The target is the Nitrosopumilus output domain-containing protein from a Thermoprotei archaeon.

Target sequence: MSEKRELVRNFLKEVLSEVFAPSFYVVLEYHTSKMLGEDFADCLMRDPRKAYEIMTKVLNSEYTVHILDSLVSRHLESLGIDIKDSIMKLKEGDNKLIILAAEKYFKLRRRK

Starting nanobody, numbered sequentially rather than by an antibody scheme: EVQLVESGGGLVQAGGSLRLSCVASGITELLFPMAWYRQPPGNERDWVATIVGDFVLYADSVKGRFTVSRDNAKNTLYLQMNSLEPEDTATYYCWDLLRRIWGQGTLVTVSS

The two are predicted to dock like this:
Amino acid sequence: MSEKRELVRNFLKEVLSEVFAPSFYVVLEYHTSKMLGEDFADCLMRDPRKAYEIMTKVLNSEYTVHILDSLVSRHLESLGIDIKDSIMKLKEGDNKLIILAAEKYFKLRRRK
Amino acid sequence: EVQLVESGGGLVQAGGSLRLSCVASGITELLFPMAWYRQPPGNERDWVATIVGDFVLYADSVKGRFTVSRDNAKNTLYLQMNSLEPEDTATYYCWDLLRRIWGQGTLVTVSS
């Protein structure tokens, strides 16, 4: 349970830094803490729709969230991970793809 | 084929200002998302700023001194650099986040 949360947290820290902006996860954490008093990964695991809402508010549009999702999906594809729409599925209350993506992402790195 | 061409670099005294430009060729408009990076002599490329739609995020080292903007009529992305310091000396690159294309770079040298 807490292992999956930590995988998702570290996945987002690394991938969002790589594909979008190095400080972006810190911005998500700041806003989530101010709004809810919890960290972003906790919010995402318990209430994916709320996590999506926070991302939309921070990025100031669903269009920008969609672009971020595309960047994450392309990065995963370049690593051989065939998972798309992991961020956009949060809008539907579904965190299963982002959990799976995090699990696959760290399995690849452990095999080094 | 999309190509990115930066310009506007040069020699400037500390405290001075420069405006860099990035023009995309091979498309009808400068597409988002984009980023600015810089590579100081003998060092790795450092992230400067990311722009997606109206959302802009800056590295802490340049926040308040640098501003990213667009001119849609000219299909051009700008980096306005104010209060320049010798530590800002680097080759500056624009980066297309979706197409993963670097520009050729433009050199900025800040002298005391």

Every structure and every verdict on binding here comes from computation, not from measurement.

## Step 1: P33A

Predicted affinity rises with P33A in the nanobody's CDR1. The proline rested against target I67 and L71, while alanine only grazes I67, but neighbouring F32 now reaches I67. Removing the rigid ring may let the loop settle more favourably. This becomes the parent sequence.

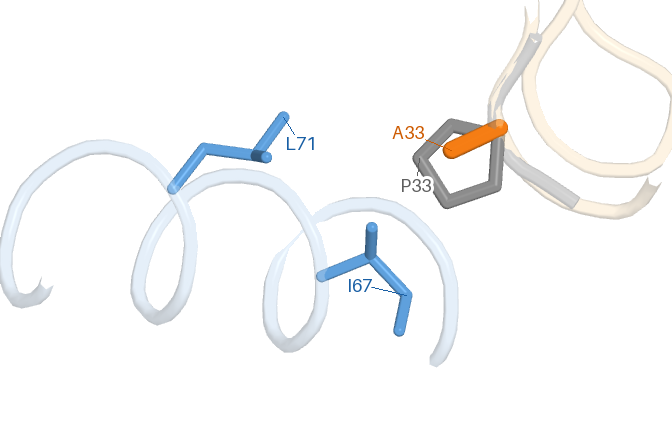
P33A beside target I67 and L71, with the old side chain gray, the new one orange and target residues blue. Dashes in these pictures mark polar contacts in a single prediction; the text counts only contacts that most of the models share.

## Step 2: G53P

With G53P in CDR2, the nanobody is predicted to bind much more weakly. The glycine had no consistent target contact, and the variant has no reliable pose, so contacts cannot explain the drop. Proline's backbone restraint may be awkward in this sequence context. The parent stays.

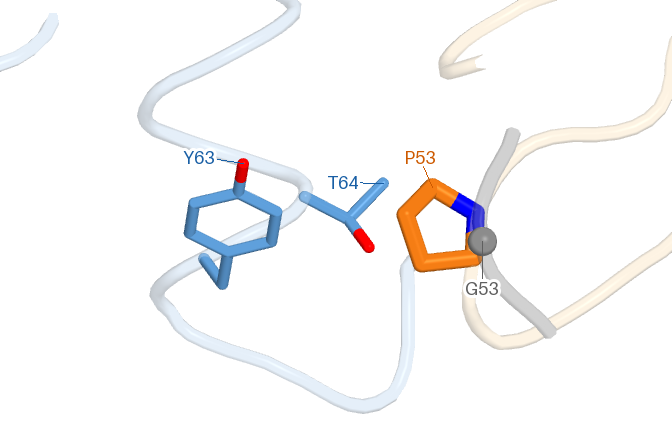
G53P overlaid on the parent pose, near target Y63 and T64.

## Step 3: F55I

F55I, also in CDR2, sends predicted affinity sharply down. The phenylalanine sits among target F20, F24, V58 and L59, and with isoleucine no dependable complex emerges. Being hydrophobic is apparently not enough: this pocket probably needs a broad, flat ring.

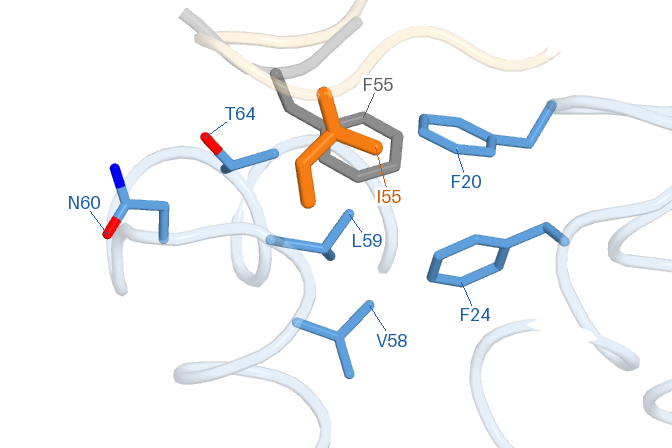
F55I near target F20, F24, V58 and L59.

## Step 4: T50R

Predicted affinity falls steeply with T50R. This CDR2 threonine hydrogen-bonds to the backbone of target F20, and the variant cannot be placed with confidence. A long, charged arginine probably does not fit where a short polar group approaches the main chain so closely.

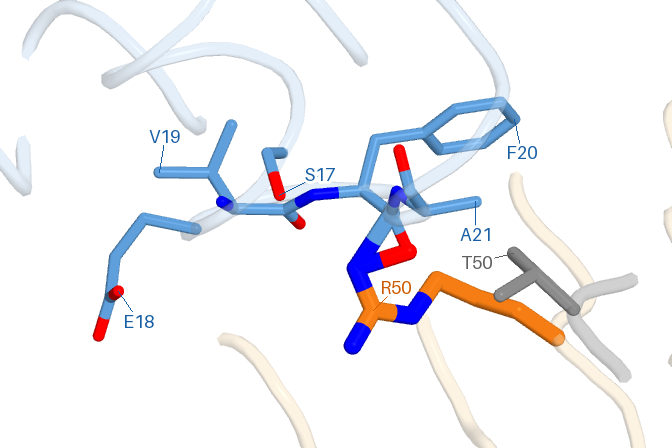
T50R beside target residues S17 to A21.

## Step 5: F55L, L57R, L97Y, R100H

This combination is predicted to bind far more weakly, and its pose is uncertain. Besides losing the F55 ring, it puts a charge at CDR2 position 57, where leucine covered target F24 and V27. In CDR3, L97 lay against target F20 and L71, while R100 had no regular partner. No single mutation can be blamed.

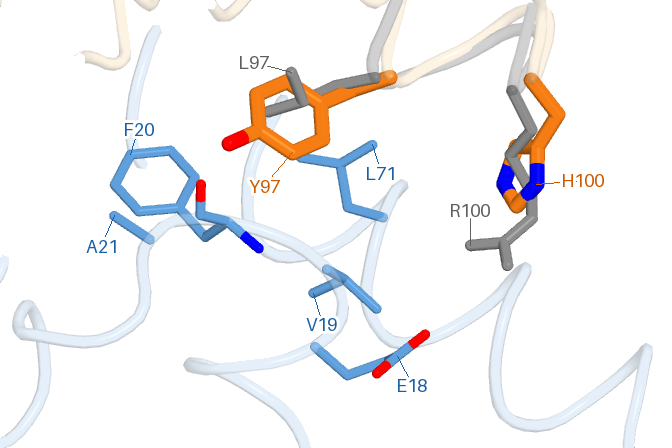
L97Y and R100H overlaid on the parent pose, near target E18 to A21 and L71.

## Step 6: L98F

L98F in CDR3 leaves predicted affinity about level. Phenylalanine keeps the leucine's contact with target L71 and its backbone hydrogen bond to R74, and adds packing against S70 and R74. There is room for a ring, but no clear benefit here, so the parent keeps leucine.

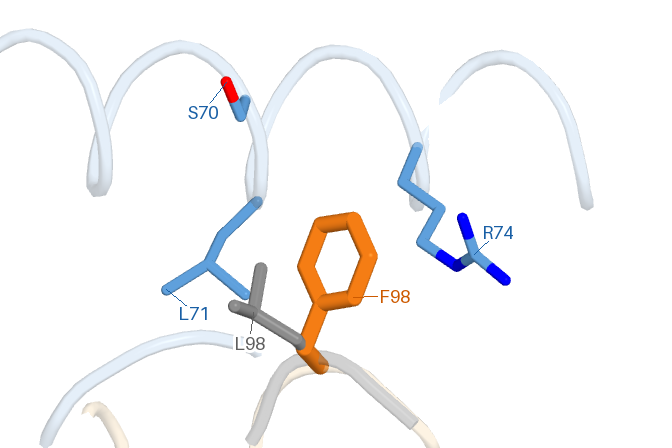
L98F beside target S70, L71 and R74.

## Step 7: F55Q

F55Q brings a large fall in predicted affinity, with no trustworthy binding mode. The target's F20, F24, V58 and L59 side chains offer an amide no good hydrogen-bonding partner, and glutamine, like isoleucine, presumably cannot fill the ring's space.

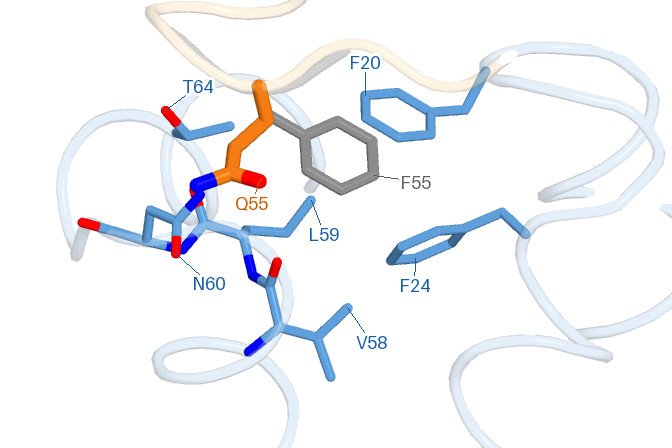
F55Q overlaid on the parent pose, near target F20, F24, V58 and L59.

## Step 8: F32G, T50P, V52G, F55L

Together these are predicted to bind much more weakly, and no convincing pose remains. The glycines remove F32, which touched target Y63 and I67, and CDR2's V52, which touched F20, T64 and I67. Position 50 loses its hydroxyl and position 55 its ring. Any of these losses could contribute.

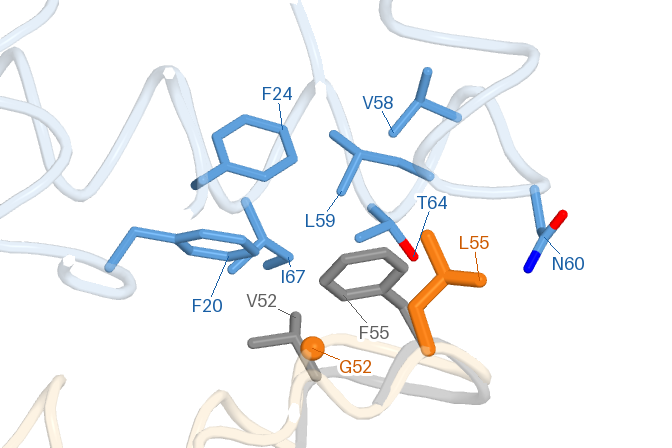
F55L and V52G overlaid on the parent pose, near target F20, F24, T64 and I67.

## Step 9: F32V, F55G, L97R, L98M

Predicted affinity drops heavily for this set. R97 makes new hydrogen bonds to the backbone of target E18 and F20, and M98 retains the L71 and R74 contacts. However, V32 only brushes Y63 and I67, G55 leaves the pocket empty, and L57 slips off target V27. The added polar contacts seem unable to repay the lost packing.

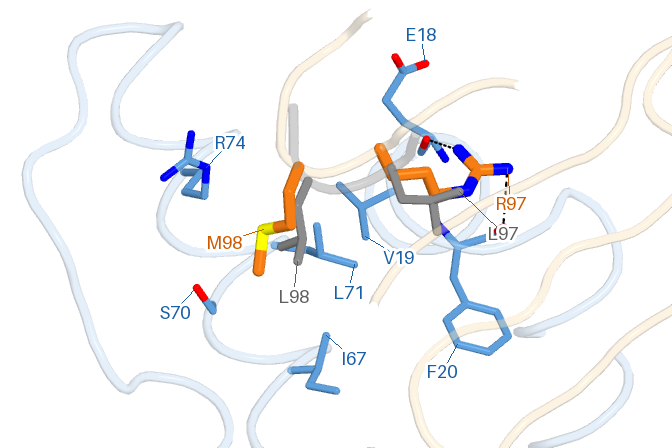
L97R and L98M near target E18, F20, L71 and R74.

## Step 10: L97Y

Alone, L97Y makes little difference to predicted affinity. Tyrosine still lies against target F20 and L71, and gains hydrogen bonds with the F20 backbone and R74. Meanwhile the nanobody loses T50's hydrogen bond, V52's contact with I67 and L98's with L71, and R100 approaches the like-charged target R74. Gains and losses may cancel; the parent is unchanged.

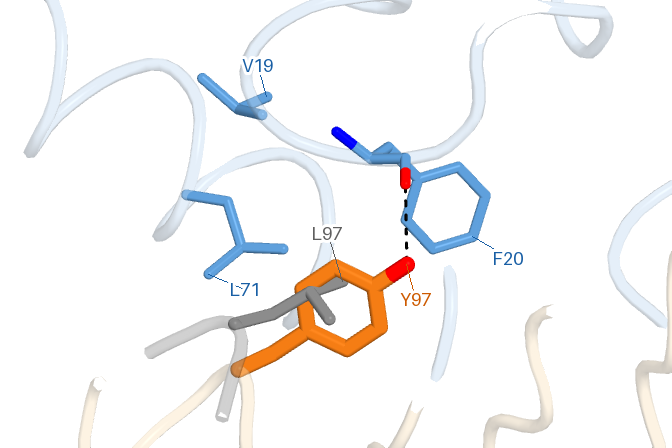
L97Y beside target V19, F20 and L71.

## Step 11: L97K

The L97K variant is predicted to bind about as tightly as the parent. Lysine's carbon chain can stand in for leucine against target F20 and L71, while it hydrogen-bonds to the V19 and F20 backbone. The nanobody's F32 loses contact with I67. A charge is tolerated at 97, but is not adopted.

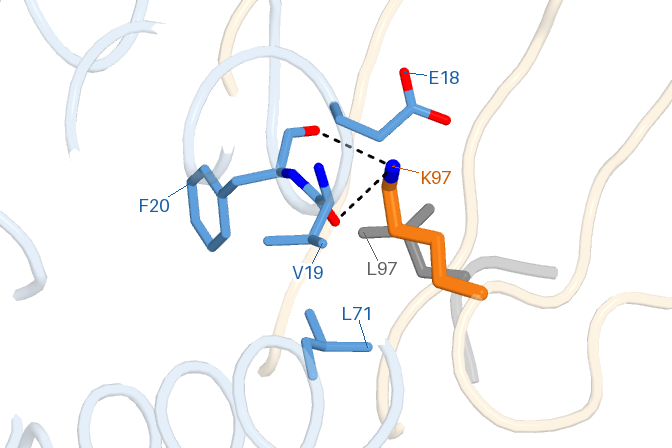
L97K beside target E18, V19, F20 and L71.

## Step 12: F32I, V56K, L57M, L97A

Predicted affinity falls with these four mutations. A97 gives up target F20 and scarcely reaches L71, and I32 only skims Y63 and I67. M57 keeps F24 but trades V27 for A21 and S23, while CDR2 position 56 stays off the target. Thinner packing is a plausible cause, though the effects cannot be separated.

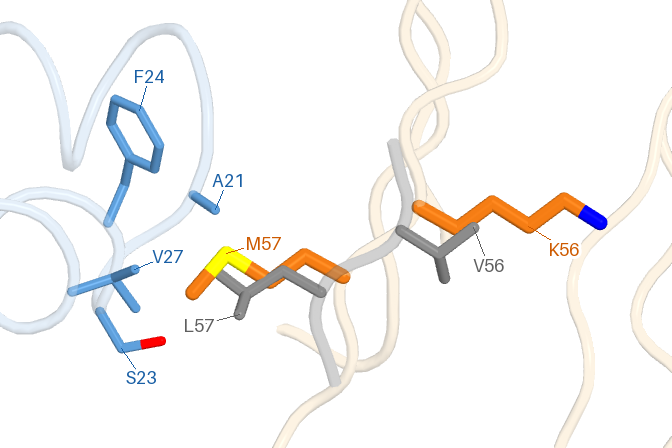
L57M and V56K near target A21, S23, F24 and V27.

## Step 13: F32W, V52I, F55R, L97I

This variant is predicted to bind far more weakly and finds no credible pose. Arginine in place of F55 would push a charge into the hydrophobic pocket. Given the earlier single mutations there, it is a likely culprit, but the other three may contribute.

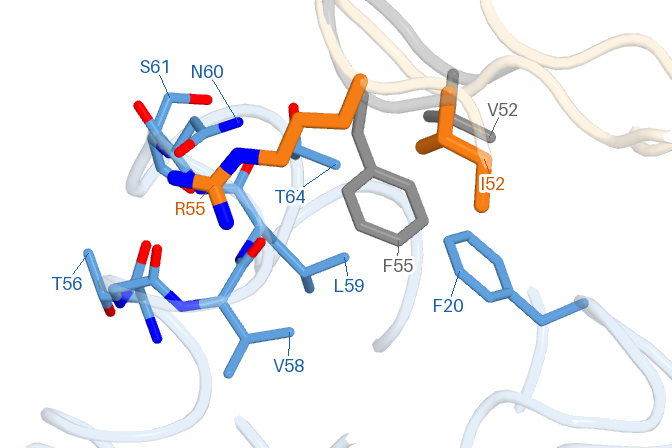
F55R and V52I overlaid on the parent pose, near target F20, V58, L59 and T64.

## Step 14: F32W, F55M, L98Y, R100Y

A large loss of predicted affinity follows these mutations. M55 reaches target F20, V58 and L59 but misses F24, W32 hardly meets I67, and V52 loses T64. Y98 packs much as F98 did, and Y100 hydrogen-bonds to target H75. The incompletely filled pocket is again a suspect.

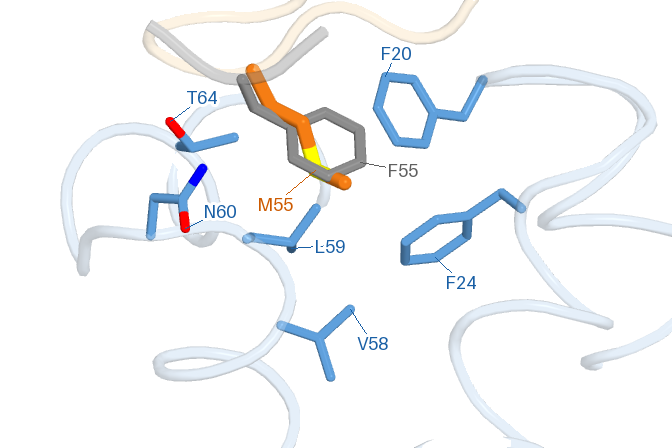
F55M near target F20, F24, V58 and L59.

## Step 15: L97I

Predicted affinity falls sharply with L97I alone. Isoleucine holds target L71 but loses F20, which leucine, tyrosine and lysine all reach. Yet the alanine-containing variant also lost F20 and suffered less, so branching next to the backbone may impose an additional cost.

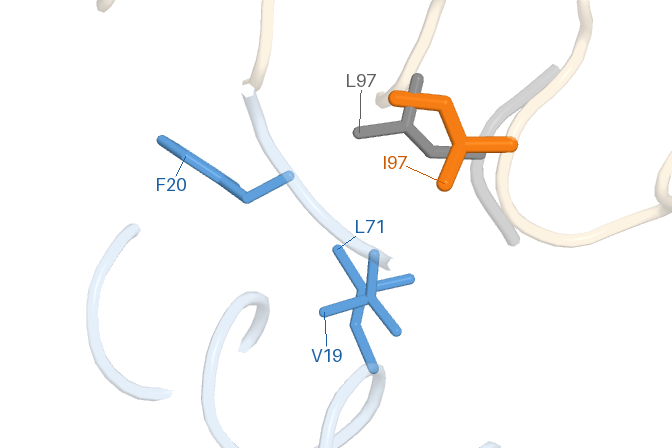
L97I beside target V19, F20 and L71.

## Step 16: R100Y

R100Y is predicted to bind more weakly. Tyrosine leans on target R74, where arginine had no stable contact, while V52 lets go of I67 and L98 of L71. Those same losses accompanied L97Y without a net penalty, so they are only a partial explanation. R100 stays.

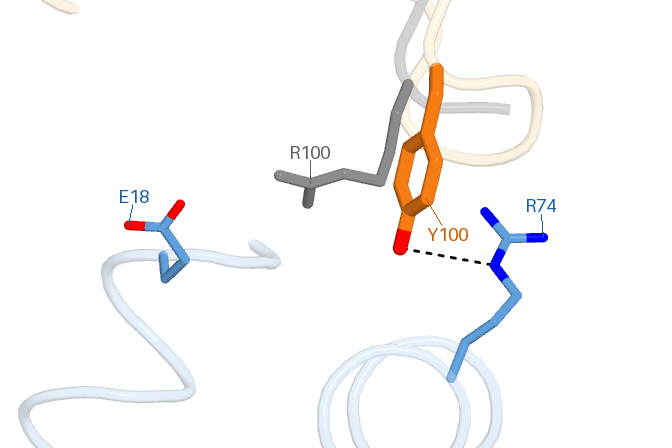
R100Y near target E18 and R74.

## Step 17: M34N, G53P, L57M, L98F

Predicted affinity rises for this combination, which becomes the parent sequence. P53 now rests on target Y63 and I67, and adjacent D54 forms hydrogen bonds with target N60 and S61. M57 spans S23, F24 and V27, and F98 covers I67, S70, L71 and R74. N34 in CDR1 makes no lasting target contact, while F32 loses Y63 and V52 loses I67.

Alone, G53P was strongly unfavourable and L98F neutral, so context matters. The mutations may jointly reseat CDR2, but none can take the credit individually.

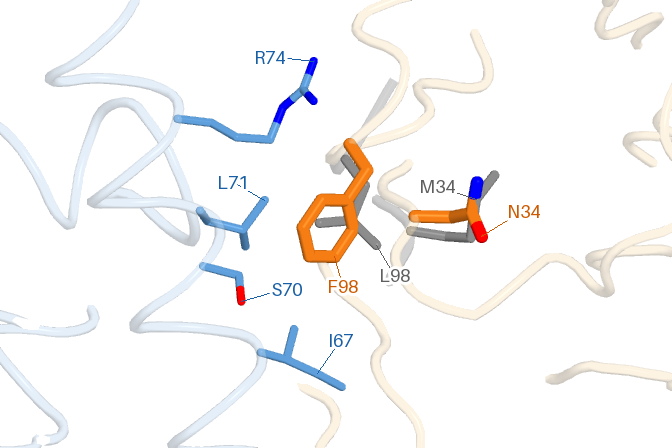
L98F and M34N, with target I67, S70, L71 and R74.

## Step 18: F32Y, P53W, D54N, R100K

Against the new parent, predicted affinity barely moves. Y32 keeps target I67 and W53 keeps Y63, but N54 drops the bonds to N60 and S61, and F55 loses V58. K100 lightly touches H75 and S78, whereas R100 sat near target R74. Relief of that repulsion may offset the losses. The set is not carried forward.

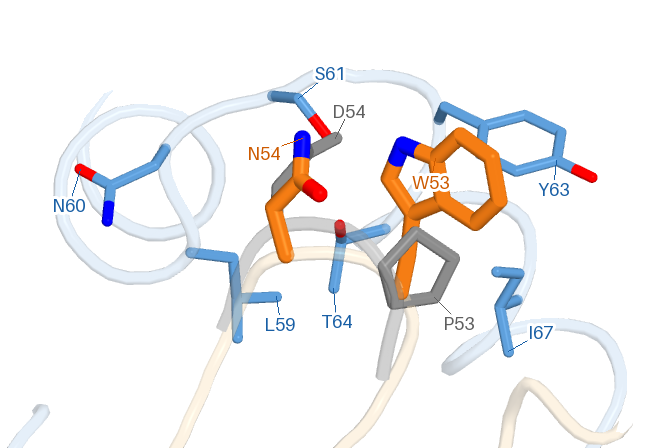
P53W and D54N near target N60, S61, Y63 and I67.

## Step 19: F32I

With F32I alone, the nanobody is predicted to bind more tightly, and the mutation is kept. Isoleucine meets target I67 just as phenylalanine did. D54 gains a backbone hydrogen bond to target T64, while P53 leaves I67. The smaller side chain may allow the neighbouring CDR2 to sit better.

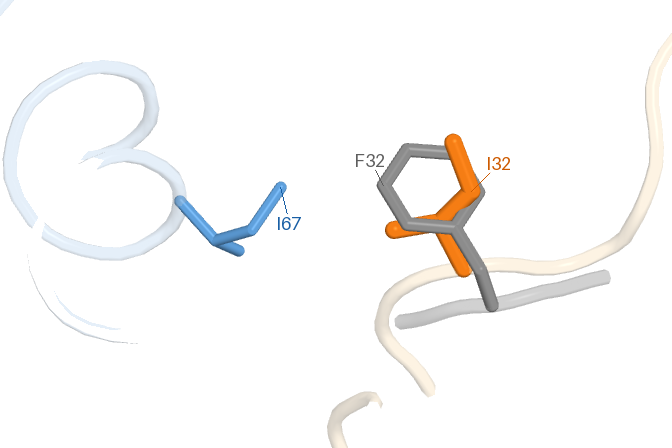
F32I beside target I67.

## What the target wants

The best design carries F32I, P33A, M34N, G53P, L57M and L98F. It has a confidently modelled interface and is predicted to bind far more tightly than the start.

Final sequence: EVQLVESGGGLVQAGGSLRLSCVASGITELLIANAWYRQPPGNERDWVATIVPDFVMYADSVKGRFTVSRDNAKNTLYLQMNSLEPEDTATYYCWDLFRRIWGQGTLVTVSS

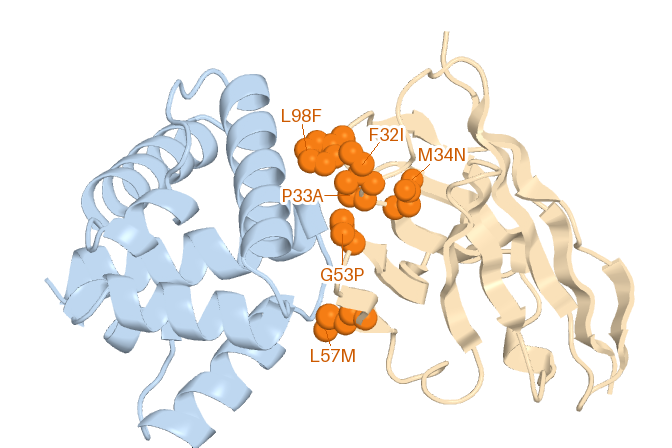
The final complex, with the target pale blue, the nanobody pale orange and side chains changed from the start as orange spheres.

The predictions favour a hydrophobic core around target F20. Keep F55 in the F20/F24/V58/L59 pocket, since every variant replacing it lost heavily. Keep the small, polar T50 at the F20 backbone, with V52 alongside and framework W47 over target A21 and P22. Position 97 suits a side chain reaching both F20 and L71, such as leucine, tyrosine or lysine.

Around that core, the favoured design places I32 on target I67, a small alanine at 33, P53 on Y63, M57 across F24 and V27, and F98 along I67 to R74. D54 supplies hydrogen bonds to N60, S61 and T64, and R100 ends up in a salt bridge with target E18.

Avoid arginine at 50, isoleucine at 97, tyrosine at 100, and proline at 53 without its accompanying mutations. In these models, extra hydrogen bonds do not make up for an emptied hydrophobic pocket.